Client: My target is a NUMOD4 domain-containing protein from Streptomyces: MRIGGGDRMSQPVITEEWRKIPGFKPIYEVSNFGEVRSWGHLAQGRTLNVRLHSVTGLPEVRVARKGQRGCRAEYVHKLVALAFPEEEK

The starting binder is this nanobody: QVQLQESGGGLVQAGGSLRLSCAASGFKSSIDLMGWYRQAPGKEREFVAAITRGGIIYYADSVKGRFTISRDNAKNTVYLQMNSLKPEDTAVYYCAADEFGDDAEFTYWGQGTQVTVSS

The predicted pose of the binder on its target:
Amino acid sequence: MRIGGGDRMSQPVITEEWRKIPGFKPIYEVSNFGEVRSWGHLAQGRTLNVRLHSVTGLPEVRVARKGQRGCRAEYVHKLVALAFPEEEK
Amino acid sequence: QVQLQESGGGLVQAGGSLRLSCAASGFKSSIDLMGWYRQAPGKEREFVAAITRGGIIYYADSVKGRFTISRDNAKNTVYLQMNSLKPEDTAVYYCAADEFGDDAEFTYWGQGTQVTVSS
């Protein structure tokens, strides 16, 4: 039974935000929750599949940089850092 | 000088819990990725968990649902809460941190803390 105090959620609500990825084709977006999606003609906002790097165990997606032929594996966390560059000092 | 100092390891019965901590010091800029790896005798080091400065979390399948990684950015400290421990979790656990501006992942490593889970 809740008495007094009320809601204990005093922290800001963090919602998912999507941004284009600097240096990558504009069809790609990454979220602050670590999801990557494509707006290419056939993808229509589909979330990209991730694969784990065999040595580091960290997730990668296949995306293309501006001017690049074909896709290459990129770490998801690096794409997030590019799109959300807010630094801690 | 850059240091990663692990603590919280020890001996625990199967089904028990331990909480590891790793404090980072000596870094001149923000640390992006912090994480944990482990190495059992005769085996290669394996990924356990990682967390970004923005709070994005990754787990190895073998620990998902049992381990929880968290981070205190003000203290540059990463934590690993290990629940429902199994003998297979016995290993030296290493803290790792992202290299500043380098292409390599996890340039800095702690000396490790022993976790032993008895049956």
């Amino acid at each position: 039974m809740r008495i007094g105090g009320g809601d204990r959620m005093s922290q800001p609500v963090i919602t998912e935000e999507w941004r284009k990825i600097p240096g990558f084709k504009p069809i790609y977006e990454v979220s602050n929750f670590g999801e990557v999606r494509s707006w290419g003609h056939l993808a229509q906002g589909r979330t990209l599949n991730v694969r784990l790097h065999s040595v580091t165990g960290l997730p990668e997606v296949r995306v293309a940089r501006k001017g690049q032929r074909g896709c290459r594996a990129e770490y998801v966390h690096k794409l997030v850092a590019l799109a959300f560059p807010e630094e801690e000092k | 000088q850059v240091q990663l100092q692990e603590s919280g390891g020890g001996l625990v019965q199967a089904g028990g819990s331990l909480r590891l901590s790793c404090a980072a010091s000596g870094f001149k800029s923000s640390i992006d990725l912090m994480g944990w790896y482990r190495q059992a005798p005769g085996k290669e080091r394996e990924f356990v968990a990682a967390i970004t400065r923005g709070g994005i979390i990754y787990y190895a399948d073998s620990v998902k649902g049992r381990f929880t990684i968290s981070r205190d950015n003000a203290k540059n400290t990463v934590y690993l809460q290990m629940n429902s421990l199994k003998p297979e979790d016995t290993a030296v656990y290493y803290c790792a941190a992202d290299e500043f501006g380098d292409d390599a992942e996890f340039t800095y490593w702690g000396q490790g803390t022993q976790v032993t889970v008895s049956s």

Where do they meet?

Consultant: The site includes the target's helical stretch around H77 and K78, strand residues L58, P59 and Y75, loop residues F33 and T56, and E88 near the chain's end. Numbering is sequential along each chain, with no antibody scheme. Every structure and effect on binding here is computed, not measured.

On the binder, CDR1's S30 and CDR2's R53 meet target E88. Binder L33, F47 and Y58 gather around target L58, and binder Y37 hydrogen-bonds to the target's T56 backbone. CDR2's I56 rests against target F33 and V80, while CDR3's D103 and E105 engage target K78.

Client: If I make the replacement S30P in the binder, would binding suffer?

Consultant: No, it is predicted to improve. Serine hydrogen-bonds to the backbone of target E88, whereas proline packs against that residue. Binder F100 also gains contact with target E87, and binder E105 adds hydrogen bonds to target H53 and Y75. Proline restricts the backbone, so it may hold CDR1 in a helpful shape. This mutant becomes the working design.

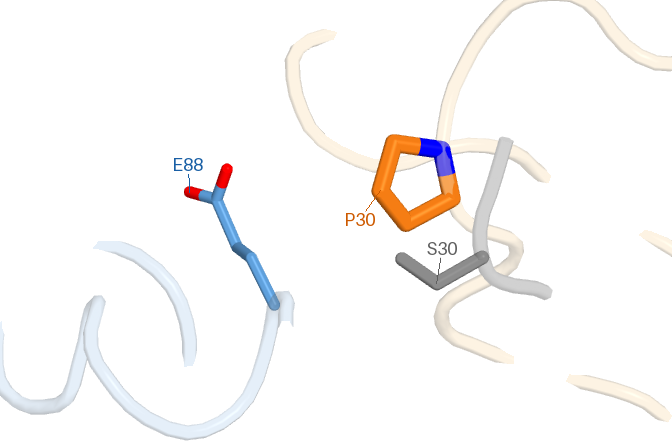
S30P beside target E88, with the old side chain gray, the new one orange and the target blue. Only one of the repeated predictions is pictured each time, with dashes for its possible hydrogen bonds; the text follows the consensus of the predictions, so the two can differ.

Client: Does D32L compromise binding relative to the working design?

Consultant: Yes, severely, in the prediction. This CDR1 aspartate only grazes target H77 and A81, yet with leucine the binder cannot be placed reliably. Such light contacts don't explain the loss, though the aspartate might support the loop's shape. D32 stays.

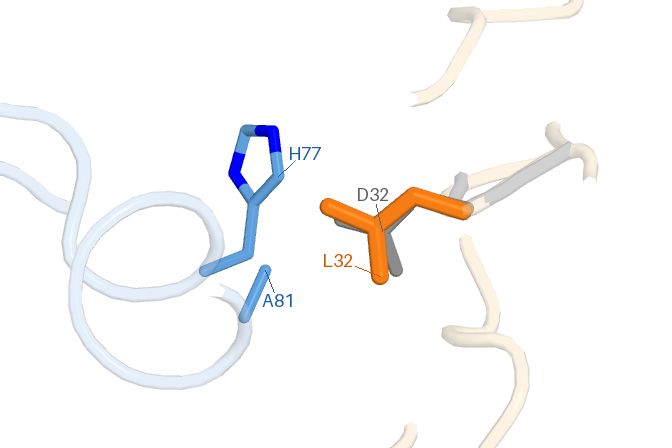
D32L laid onto the earlier design's pose, near target H77 and A81.

Client: Is binding preserved, improved or reduced following I56L?

Consultant: Predicted binding is greatly reduced. The CDR2 isoleucine nestles against target N32, F33 and V80. Leucine keeps the latter two and trades N32 for G34. Although binder A104 picks up target Y75, binder P30 and L33 lose their packing on target E88 and L58, and binder R53 loses its bond to the target's E87 backbone. Leucine is similarly hydrophobic but branches farther out, which may seat the binder differently. The working design keeps I56.

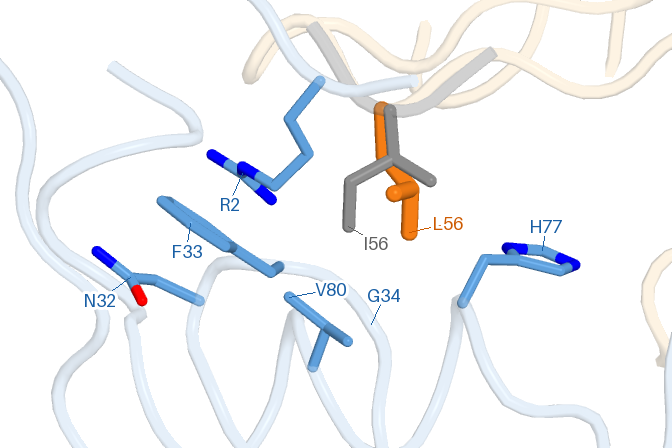
I56L among target R2, N32, F33, G34, H77 and V80.

Client: Does R53Q weaken binding?

Consultant: Yes, the computed loss is large. From CDR2, arginine hydrogen-bonds to the backbone of target E87 and K89 and lies against E88. With glutamine, no dependable binding arrangement emerges. Glutamine can donate hydrogen bonds, but it probably lacks the reach and positive charge that suit this glutamate-rich stretch. R53 remains.

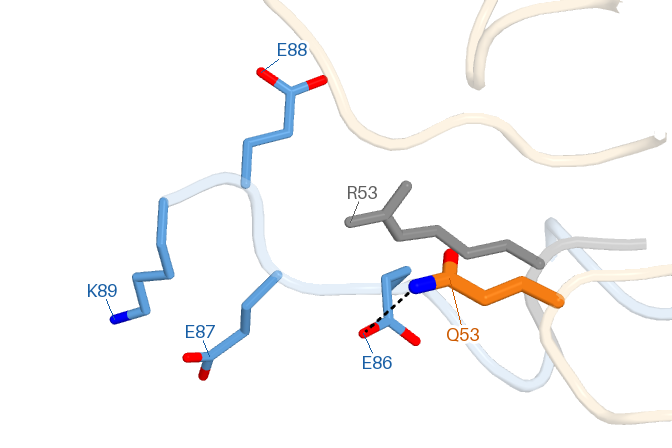
R53Q with target E86, E87, E88 and K89.

Client: Should I expect F100Y to leave binding intact, or change it?

Consultant: Expect a change for the worse. In CDR3, phenylalanine sits against target A81, E87 and E88. Tyrosine hydrogen-bonds to the A81 backbone and contacts A81 and P85 instead. Binder Y58 gains target H77, but binder R53 loses its backbone bonds. Accommodating the hydroxyl may draw the ring away from a more useful position, so F100 stays.

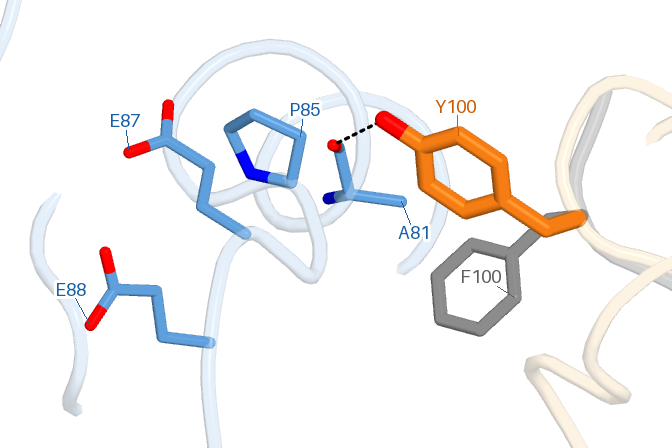
F100Y with target A81, P85, E87 and E88.

Client: Would binding suffer with I56M?

Consultant: Yes, it is predicted to suffer badly. Isoleucine's fit against target N32, F33 and V80 gives way to a complex too uncertain to interpret. Methionine is longer and more flexible, which suggests that hydrophobicity alone is insufficient here. The mutant is set aside.

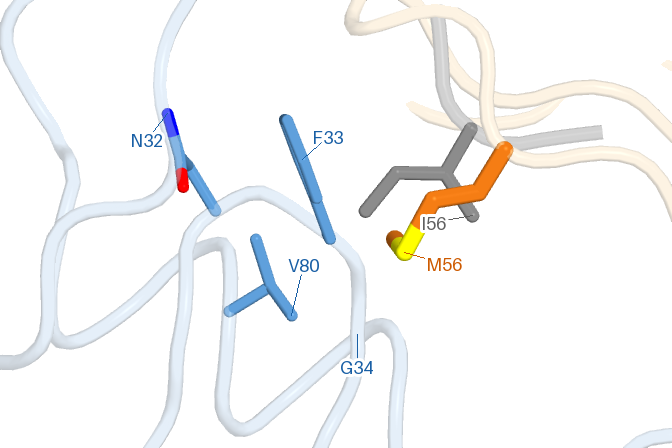
I56M beside target N32, F33, G34 and V80.

Client: Does I56Q compromise binding?

Consultant: Yes, modelled binding falls steeply, and the binder finds no convincing placement. Glutamine would bring a polar amide to target F33 and V80, probably a poor substitute for isoleucine's compact hydrocarbon. The working design is unchanged.

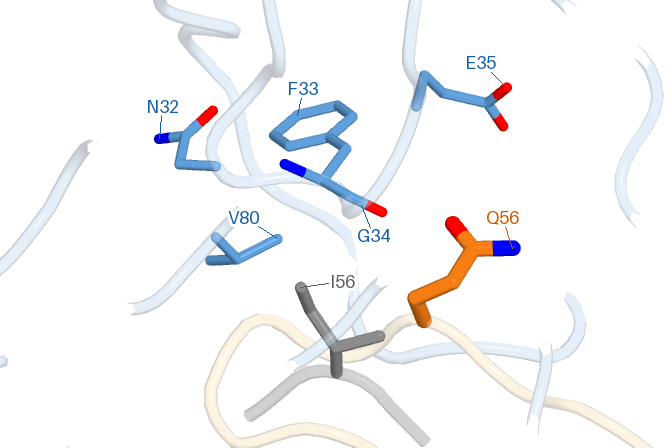
I56Q beside target N32, F33, G34, E35 and V80.

Client: After A104Y, is binding preserved, improved or reduced?

Consultant: Sharply reduced, according to the prediction. The CDR3 alanine hardly reaches target K78. Tyrosine hydrogen-bonds to target R65 and E74, packs against Y75 and bonds to it through the backbone. Meanwhile, binder R53 and F100 lose their holds on target E87, and binder D102 loses its backbone bond with target K78. The new contacts seem to come at the expense of more valuable ones, so A104 is retained.

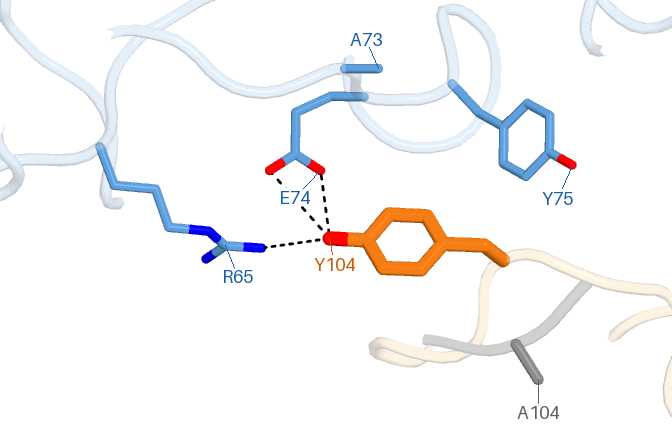
A104Y with target R65, A73, E74 and Y75.

Client: Does R53S weaken binding?

Consultant: Yes, it is expected to weaken greatly, and no trustworthy pose appears. Serine is presumably too short to span the backbone of target E87 and K89 as arginine does, and it carries no charge. Arginine stays.

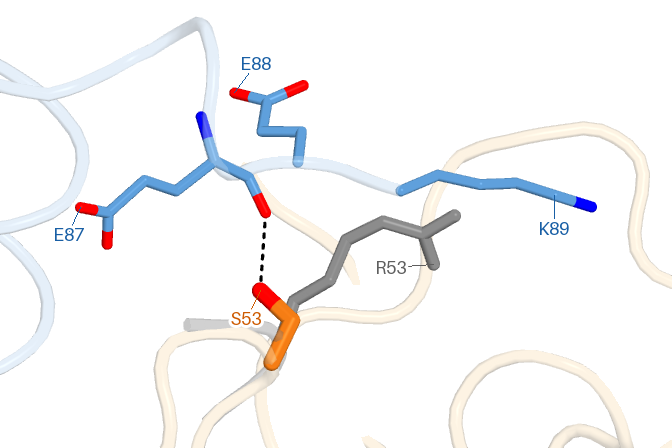
R53S near target E87, E88 and K89.

Client: Should I expect F100V to change binding or leave it intact?

Consultant: The predicted change is for the worse. Valine keeps no consistent contact where the ring covers target A81, E87 and E88. The binder shifts, its P30 leaves target E88, and its R53 loses the bonds to target E87 and K89. The ring's bulk may help keep those neighbors in position. The replacement is dropped.

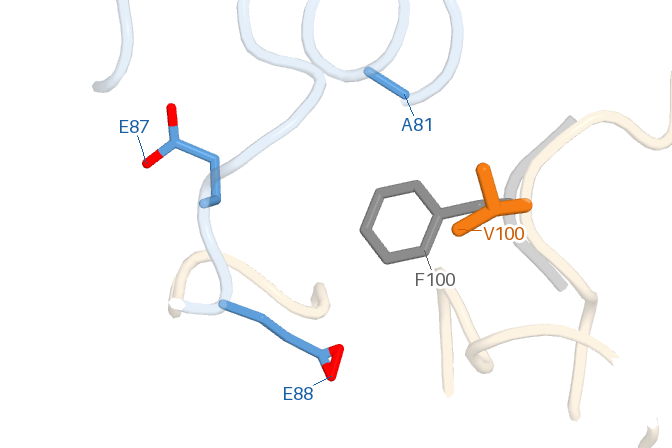
F100V near target A81, E87 and E88.

Client: If I make R53E, would binding suffer?

Consultant: Yes, heavily, in the model, and the binder's position becomes uncertain. Glutamate's side chain cannot donate arginine's hydrogen bonds to the target backbone, and target E87 and E88 may repel its negative charge. The working design keeps R53.

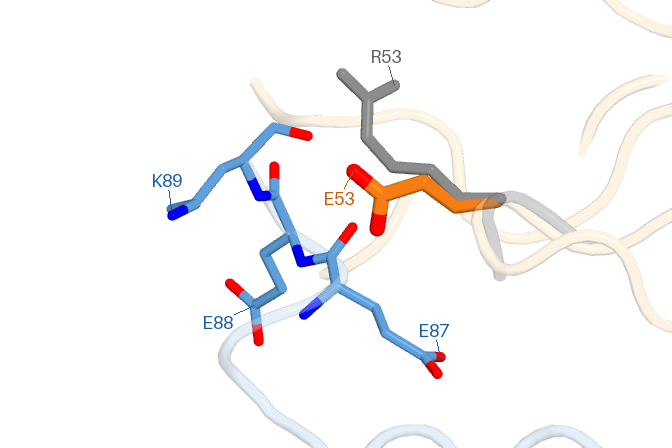
R53E laid onto the earlier design's pose, with target E87, E88 and K89.

Client: Does F100L compromise binding compared with the working design?

Consultant: Yes, computed binding is weaker. Leucine merely brushes target A81, without the ring's packing on E87 and E88. Binder R53 loses its bond to target K89, and binder E105 its bond to target H53. Taken with tyrosine and valine, this suggests that the spot suits a plain aromatic ring. F100 remains.

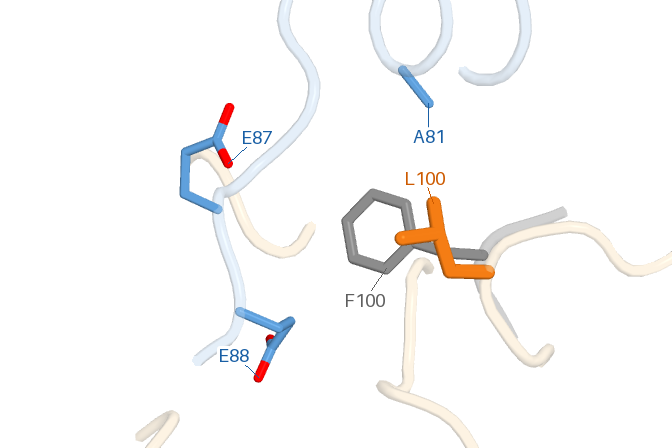
F100L beside target A81, E87 and E88.

Client: Is binding preserved, improved or reduced with D98W?

Consultant: It is predicted to be much reduced. This CDR3 aspartate forms a salt bridge with target K78, while tryptophan leans on target L58 instead. The binder moves, breaking contacts from its P30, R53 and F100 to target E88, K89 and A81, respectively. Lost charge and added bulk could both contribute. This mutant is not kept.

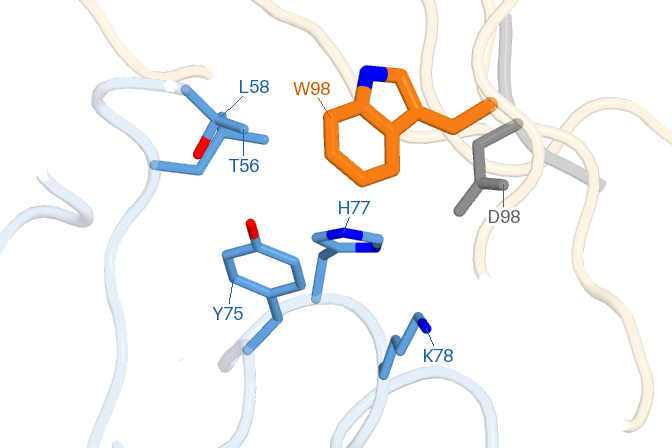
D98W among target T56, L58, Y75, H77 and K78.

Client: Does D98E weaken binding?

Consultant: No, it strengthens predicted binding. In place of aspartate's salt bridge with target K78, glutamate hydrogen-bonds to target H77 and packs against it. Binder D103 gains a backbone bond with target K78, though binder E105 loses its bond to target H53. The extra methylene probably brings H77 within reach while keeping a negative charge near the lysine. D98E joins S30P in the working design.

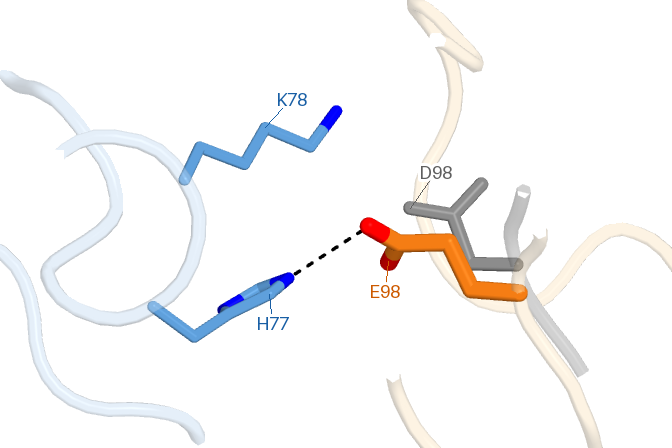
D98E with target H77 and K78.

Client: On this background, should I expect I56Q to leave binding intact?

Consultant: No, expect it to be far worse here too. Isoleucine now touches target N32, F33, G34 and V80, and glutamine again yields no credible complex. The CDR3 replacement apparently does not relax the preference at this patch, so I56 stays.

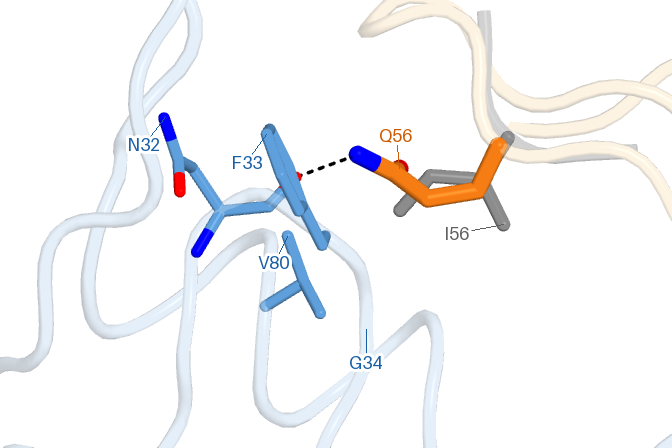
I56Q with target N32, F33, G34 and V80.

Client: Would binding suffer if I make E105A?

Consultant: No, the prediction is that it improves. The CDR3 glutamate contacts target T56 and Y75 and hydrogen-bonds to Y75, whereas alanine keeps only the Y75 packing. Binder E98 gains a salt bridge with target K78, and the backbone bond to that lysine passes from binder D103 to A104. Removing a nearby acid may let E98 pair with the lysine more readily. The replacement is carried forward.

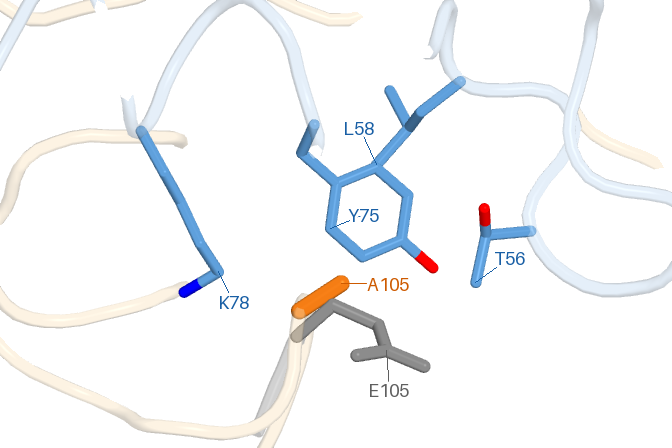
E105A among target T56, L58, Y75 and K78.

Client: Which design is best overall?

Consultant: S30P/D98E/E105A, which has a confidently modelled interface and far better predicted binding than the start: QVQLQESGGGLVQAGGSLRLSCAASGFKSPIDLMGWYRQAPGKEREFVAAITRGGIIYYADSVKGRFTISRDNAKNTVYLQMNSLKPEDTAVYYCAAEEFGDDAAFTYWGQGTQVTVSS

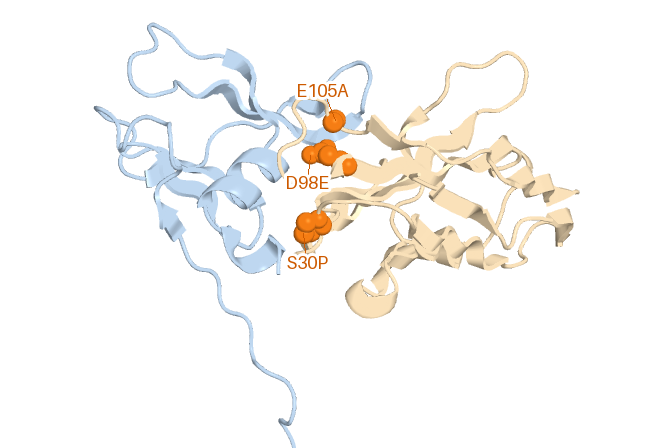
The whole final complex, with the target pale blue, the binder pale orange and the S30P/D98E/E105A side chains as orange spheres.

Client: What does this target want from a binder?

Consultant: At target E87 to K89, the predictions favor binder R53 for backbone hydrogen bonds, with F100's plain ring and P30 packing alongside. At target F33 and V80, they favor isoleucine at binder position 56, where even leucine does poorly. Around target Y75, H77 and K78, they favor glutamate at binder 98 and small alanines at 104 and 105, with CDR3 backbone bonds to the lysine. Binder L33, Y37, F47, Y58 and F106 cover target T56 to P59, though no mutant tests them.

They argue against shortening R53 or reversing its charge, putting leucine at binder 32, and adding bulky aromatics at 98 or 104. Judge any new contact by what it displaces, especially the binder's hold on the end of the target chain.